The starting design was a nanobody that sat against its target through the CDR2 and CDR3 loops. The target was an rRNA small subunit methyltransferase F RNA-binding PUA-like domain-containing protein from a Candidatus Pacearchaeota archaeon. All structures and binding outcomes here were computed, not measured.

Target: MKVEFYNAKKKKELLERLNKQFGVSSVPKILFETGKERIRGFSGDLTIDEIYALADISNVEFIGLYLFKQDMEFIRFGFDGALFFKEQFSKNVVNLTDEQVDGWMNGHNLNVVLEKGMYVVKHDNDIFGCGFSDGKGLINFVPKERRIRRN

Starting nanobody: QVQLVESGGGSVQAGGSLRLSCVASGDISGFAAMGWFRQAPGKEREGVAALRTVSGNTYYADSVKGRFTVSLDNAKNTVYLQMNSLKPEDTALYYCAARRSFGGPLGNPEKYDYWGQGTQVTVSA

Predicted structure:
Amino acid sequence: MKVEFYNAKKKKELLERLNKQFGVSSVPKILFETGKERIRGFSGDLTIDEIYALADISNVEFIGLYLFKQDMEFIRFGFDGALFFKEQFSKNVVNLTDEQVDGWMNGHNLNVVLEKGMYVVKHDNDIFGCGFSDGKGLINFVPKERRIRRN
Amino acid sequence: QVQLVESGGGSVQAGGSLRLSCVASGDISGFAAMGWFRQAPGKEREGVAALRTVSGNTYYADSVKGRFTVSLDNAKNTVYLQMNSLKPEDTALYYCAARRSFGGPLGNPEKYDYWGQGTQVTVSA
């Protein structure tokens, strides 16, 4: 499995994108890609060489924290990635009502009108994942395994 | 059927510590949050500490910040309240509670669906 660590230049460029879109001001010390533009971060005691050694023995997806997937236009946070950055978000934030957050965590989209783009979703000072606005509504990107059945 | 059973209450001198436990059983997979509430004689029930199951985000009442810690052991379905530097004003009946809804503040007792019987904590001067 190919692992590509970010050098200082790539980290700076990524942070500029994160800052512009979401107001994020810092990222983990070690950032790396695991394919399909998925970025993981690591701040523990392992060196890059030790991370490479673990990747040869096991699935590299167990190393560090999955943060987000990016393409040329948008940054799509994973659920835990959005939680990791929760204290830094100042742009592209959607605040949900009590009723909206329950539906959202049950997998529902939202009928809100927003400019096209990616948004992080907040309620009661916590982050509940991210969504994509197509200009007509907010599409729910919360992973199935993080959703809770409605009772 | 959901049951919440508290333990760990008792009497302690000011400055002491206690650790409360709450074992959850039954249909517990759908809980959005769990936490601790307390009620002193002549007072209304108030939120003490709580956490969201999906994020681990915590709530603490201002009066207990820095002294109390809430935690969850998913393997044992047990929520804990570690109470340090206890004061006489912490004397109360402590309740474990759980909720299925995400909406509204974590410290609002009206948002909680399931309640334990309570365990008494008494802090003497």

Numbering runs sequentially along each chain. In CDR2, Arg52, Ser55 and Asn57 gathered around the target's Asp126, with Val54 lying against its Ile148. In CDR3, Phe102 rested on the target's Val101, Met105, Phe128 and Ile148, while Gly104 and Lys111 engaged its Asp98. This design was the initial baseline, and each swap was made in the nanobody.

The first design changed Arg52 to Tyr. The arginine formed salt bridges with the target's Asp124 and Asp126 and lay against Phe128. The swap was flagged as probably far looser than the baseline, and no reliable pose emerged. A neutral ring presumably could not replace a positive charge between two carboxylates.

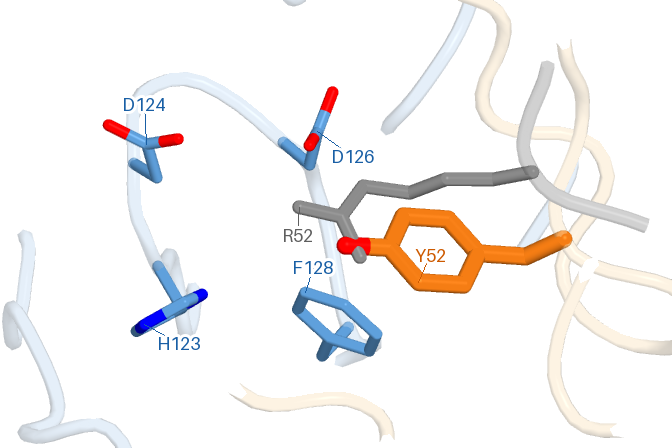
Arg52 to Tyr near the target's Asp124, Asp126 and Phe128, with the old side chain gray, the new one orange and target residues blue. Throughout, dashed lines are the polar contacts of just the one model drawn; the discussion ignores those that don't recur across predictions.

Ser55 to Gly removed a side chain that touched the target's Leu83 and hydrogen-bonded to Asp126. Predicted affinity decreased. Glycine only grazed the target, while Arg52 lost its bridge to Asp124 and Asn57 its bond to Lys86, suggesting that serine helped position its neighbors.

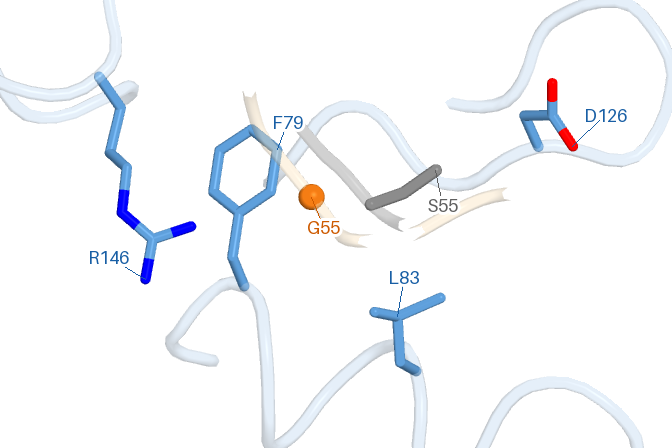
Ser55 to Gly, with the target's Phe79, Leu83, Asp126 and Arg146.

Gly104 to Lys altered a residue whose backbone hydrogen-bonded to the target's Asp98 and His123. The model indicated a much weaker interface and could not place the nanobody reliably. Such a close backbone approach may leave no room for a side chain.

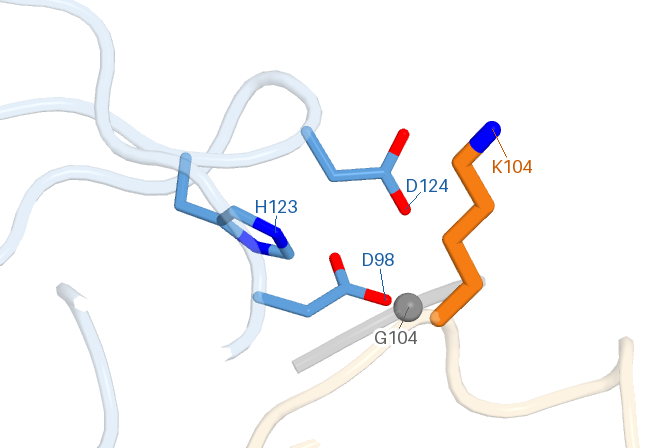
Gly104 to Lys, with the target's Asp98, His123 and Asp124.

Next came Asn57 to Arg, where asparagine bonded to the target's Lys86 and touched Asp126. Binding was predicted to be looser. Arginine reached Asp124 with a salt bridge and a backbone hydrogen bond, but the pose shifted and the Lys86 bond disappeared. A positive side chain was probably a poor partner for that lysine.

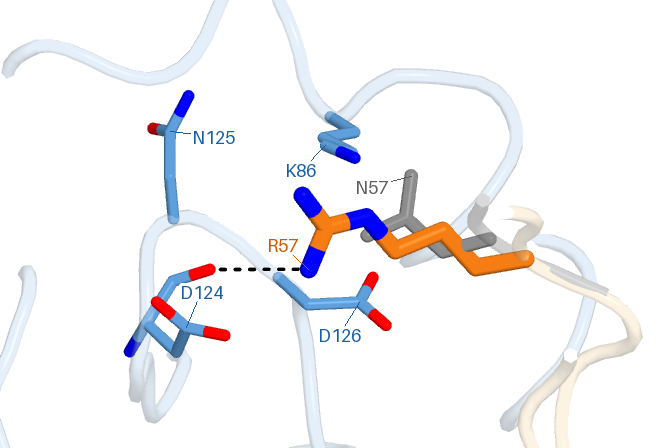
Asn57 to Arg, with the target's Lys86, Asp124 and Asp126.

Pro105 to Asn replaced a CDR3 residue that merely brushed the target's Asp124. Computed affinity fell. Asparagine made no closer contact, and despite some gains in CDR2, Arg52 lost its Asp124 bridge and Ser55 its Asp126 bond. Proline's rigidity may have supported the loop's shape.

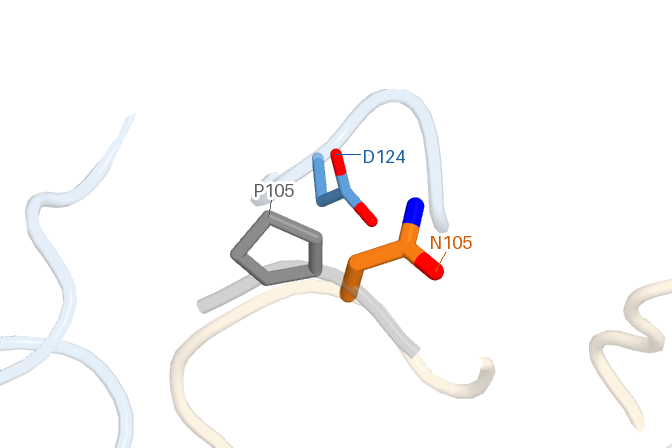
Pro105 to Asn, with the target's Asp124.

Its neighbor also just grazed the target's Asp124, and was changed from Leu106 to Phe. In the model, this greatly weakened the interface, leaving no trustworthy pose. A bulky, nonpolar ring was probably ill suited to this acidic spot.

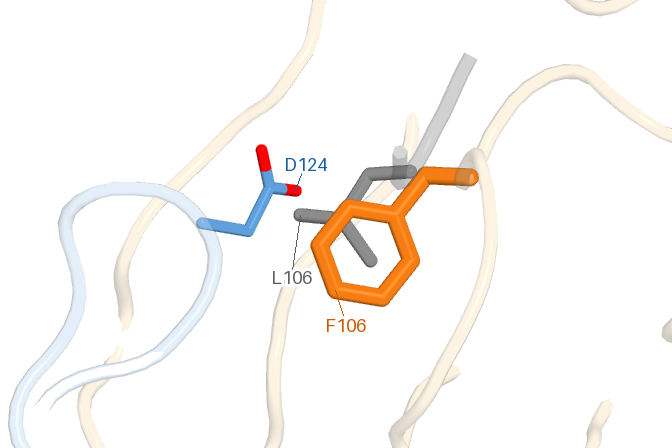
Leu106 to Phe, with the target's Asp124.

Ser55 to Tyr revisited the serine that contacted the target's Leu83 and Asp126. It was flagged as probably looser than the baseline. The ring lay against Phe79, Met105, Phe128 and Arg146, yet the Arg52 bridge to Asp124 and the Asn57 bond to Lys86 vanished, as with glycine. Extra packing apparently did not repay the disturbed polar network.

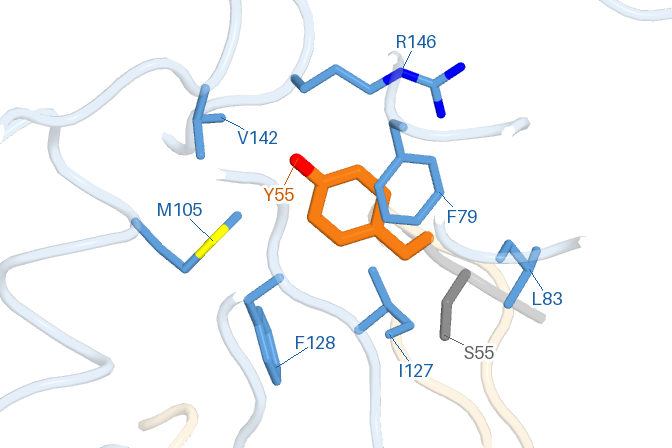
Ser55 to Tyr, with the target's Phe79, Met105, Phe128 and Arg146.

Ser101 to Asp changed a CDR3 residue in faint contact with the target's Asp102. Predicted affinity dropped sharply, and the pose became uncertain. Repulsion between the two carboxylates was a likely cause.

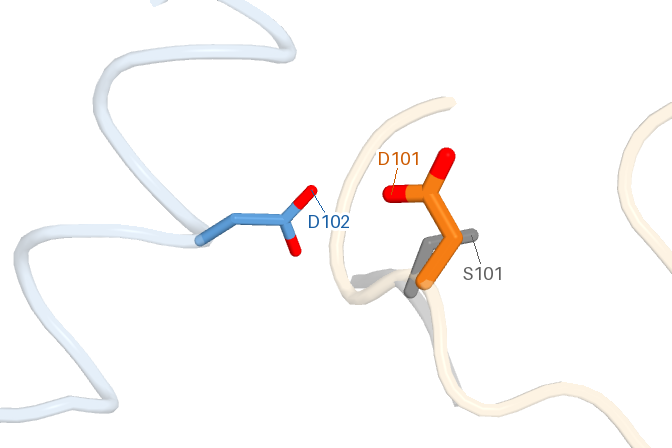
Ser101 to Asp, laid onto the baseline's pose, with the target's Asp102.

Leu106 to Lys returned to the leucine at the edge of the target's Asp124. The model indicated a stronger interface. Lysine formed salt bridges with Asp124 and Asp126, plus a backbone hydrogen bond to Asp124. Its flexible, positive side chain seemingly suited the acidic patch as phenylalanine had not, outweighing the loss of the Ser55 and Asn57 hydrogen bonds. This design became the baseline.

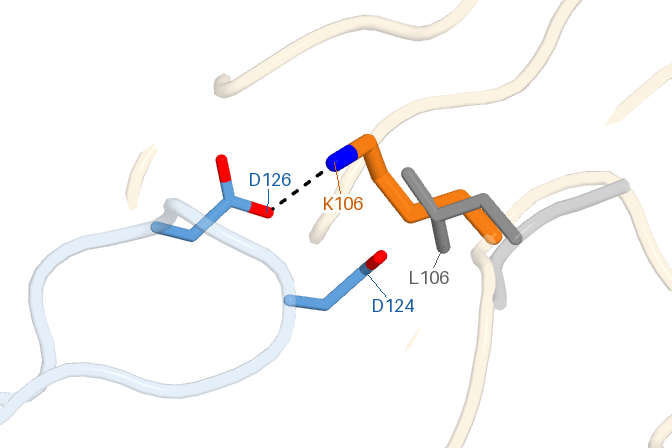
Leu106 to Lys, with the target's Asp124 and Asp126.

In that background, Asn57 to Gln lengthened a residue that now only rested against the target's Asp126. Binding was predicted to be tighter. Glutamine restored the Lys86 hydrogen bond, added another to the backbone of Ile127, and nestled against Leu83, Asp126 and Ile127. It probably offered useful reach without arginine's charge. The new baseline carried both Lys106 and Gln57.

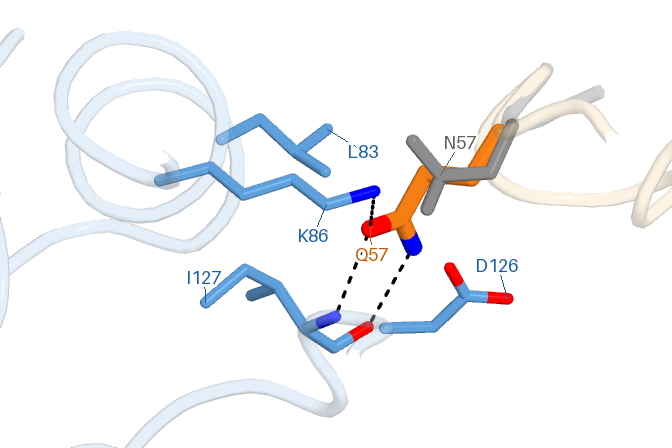
Asn57 to Gln, with the target's Leu83, Lys86, Asp126 and Ile127.

Val54 to Glu replaced a side chain lying against the target's Arg146 and Ile148. Computed affinity held about level. Glutamate touched Met105 and made a backbone hydrogen bond to Arg146, but no salt bridge. The exchange of contacts appeared roughly even, and valine stayed.

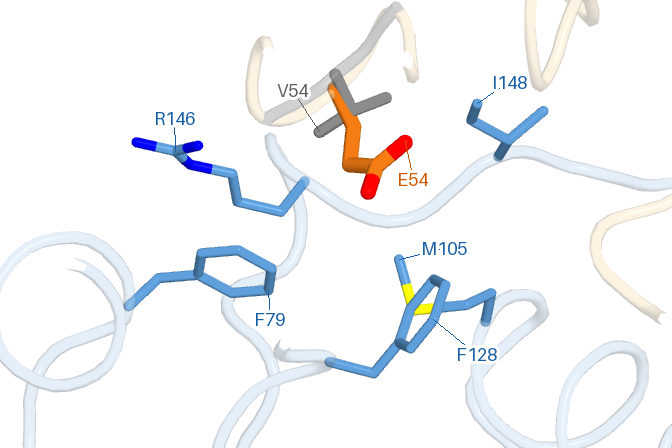
Val54 to Glu, with the target's Met105, Arg146 and Ile148.

Gly104 to Pro again altered the backbone that bonded to the target's Asp98 and His123. The modelled interface was far weaker, with no dependable pose. Proline lacks an amide hydrogen and restricts the backbone, and like lysine it may simply not have fitted.

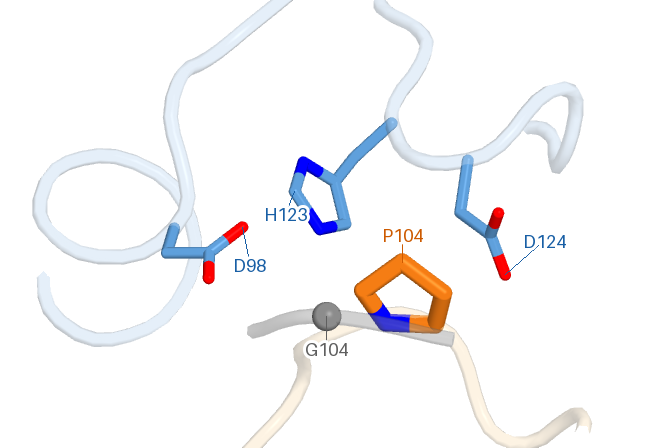
Gly104 to Pro, laid onto the baseline's pose, with the target's Asp98, His123 and Asp124.

In CDR1, Gly30 to Ser changed a residue that skimmed the target's Ile148. The prediction was essentially indistinguishable from the baseline. A backbone hydrogen bond to Arg150 appeared, but was perhaps too peripheral to matter. The swap was not kept.

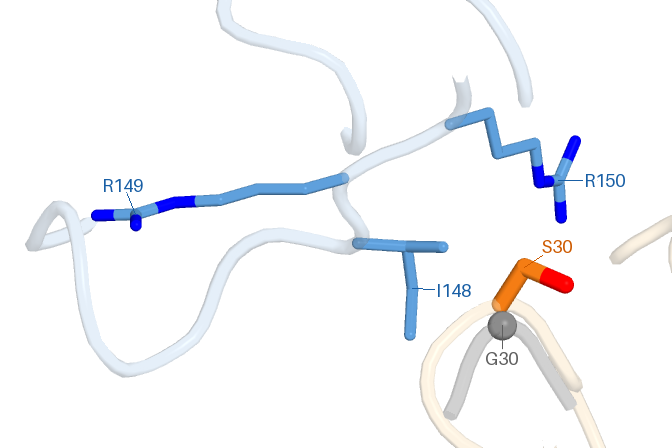
Gly30 to Ser, with the target's Ile148, Arg149 and Arg150.

Gly103 to Glu added a side chain where glycine lightly touched the target's Asp98, Val101, Asp102 and His123. Predicted affinity declined. Glutamate sat close to both aspartates, and Gly104 lost its bond to Asp98. Like-charge repulsion probably outweighed the small gains nearby.

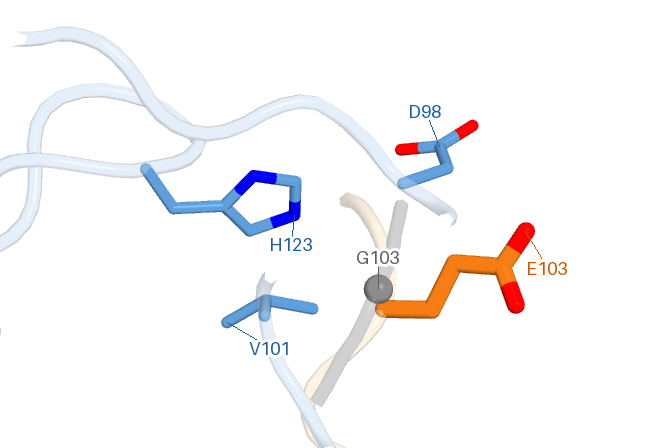
Gly103 to Glu, with the target's Asp98, Val101 and His123.

Gly104 to Val put a branched side chain on the backbone contacting the target's Asp98 and His123. The model again gave a far weaker interface and no credible pose. Together with lysine and proline, this suggested that the site needed glycine's smallness or backbone freedom.

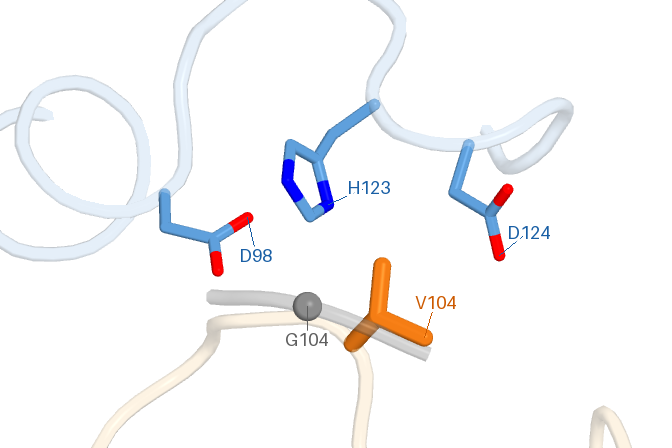
Gly104 to Val, with the target's Asp98, His123 and Asp124.

Gly103 to Lys placed a positive charge where glycine brushed the target's Asp98 and Asp102. Predicted binding was about the same as the baseline. Lysine leaned on both aspartates without forming a salt bridge, and Lys111 lost its own bridge to Asp98. The site seemed to accept a long side chain if it was not acidic, but with no net gain, glycine stayed.

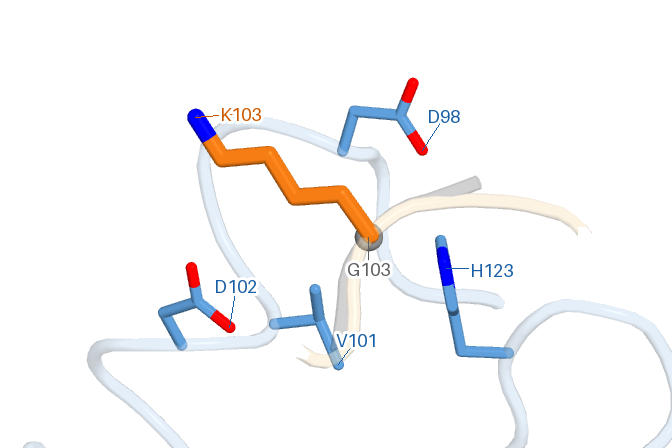
Gly103 to Lys, with the target's Asp98, Val101, Asp102 and His123.

The best design overall combined Leu106 to Lys with Asn57 to Gln. It was predicted to bind far better than the start, with a confidently modelled interface.

Final nanobody: QVQLVESGGGSVQAGGSLRLSCVASGDISGFAAMGWFRQAPGKEREGVAALRTVSGQTYYADSVKGRFTVSLDNAKNTVYLQMNSLKPEDTALYYCAARRSFGGPKGNPEKYDYWGQGTQVTVSA

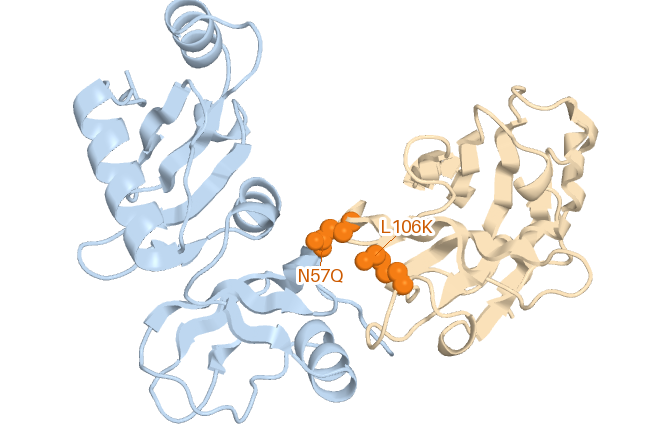
The final complex, with the target pale blue, the nanobody pale orange and the side chains that differ from the start as orange spheres.

For this target, the predictions favored positive side chains that actually reached its aspartates: Arg52 and Lys106 for Asp124 and Asp126, and Lys111 for Asp98. They favored a neutral amide at binder position 57, long enough to bond with the target's Lys86 and Ile127 backbone, alongside a small serine at 55. Gly104 supplied close backbone contact, with Pro105 best left beside it. Phe102 covered the target's hydrophobic patch throughout the baselines, though it was never varied. Binder positions 30 and 54 tolerated the swaps tried.

The predictions argued against acidic residues at binder positions 101 and 103, aromatic rings at 52, 55 and 106, arginine at 57, and replacing Gly104. New contacts alone did not ensure a predicted gain, particularly when they shifted the pose or cost Arg52 its bridge to the target's Asp124.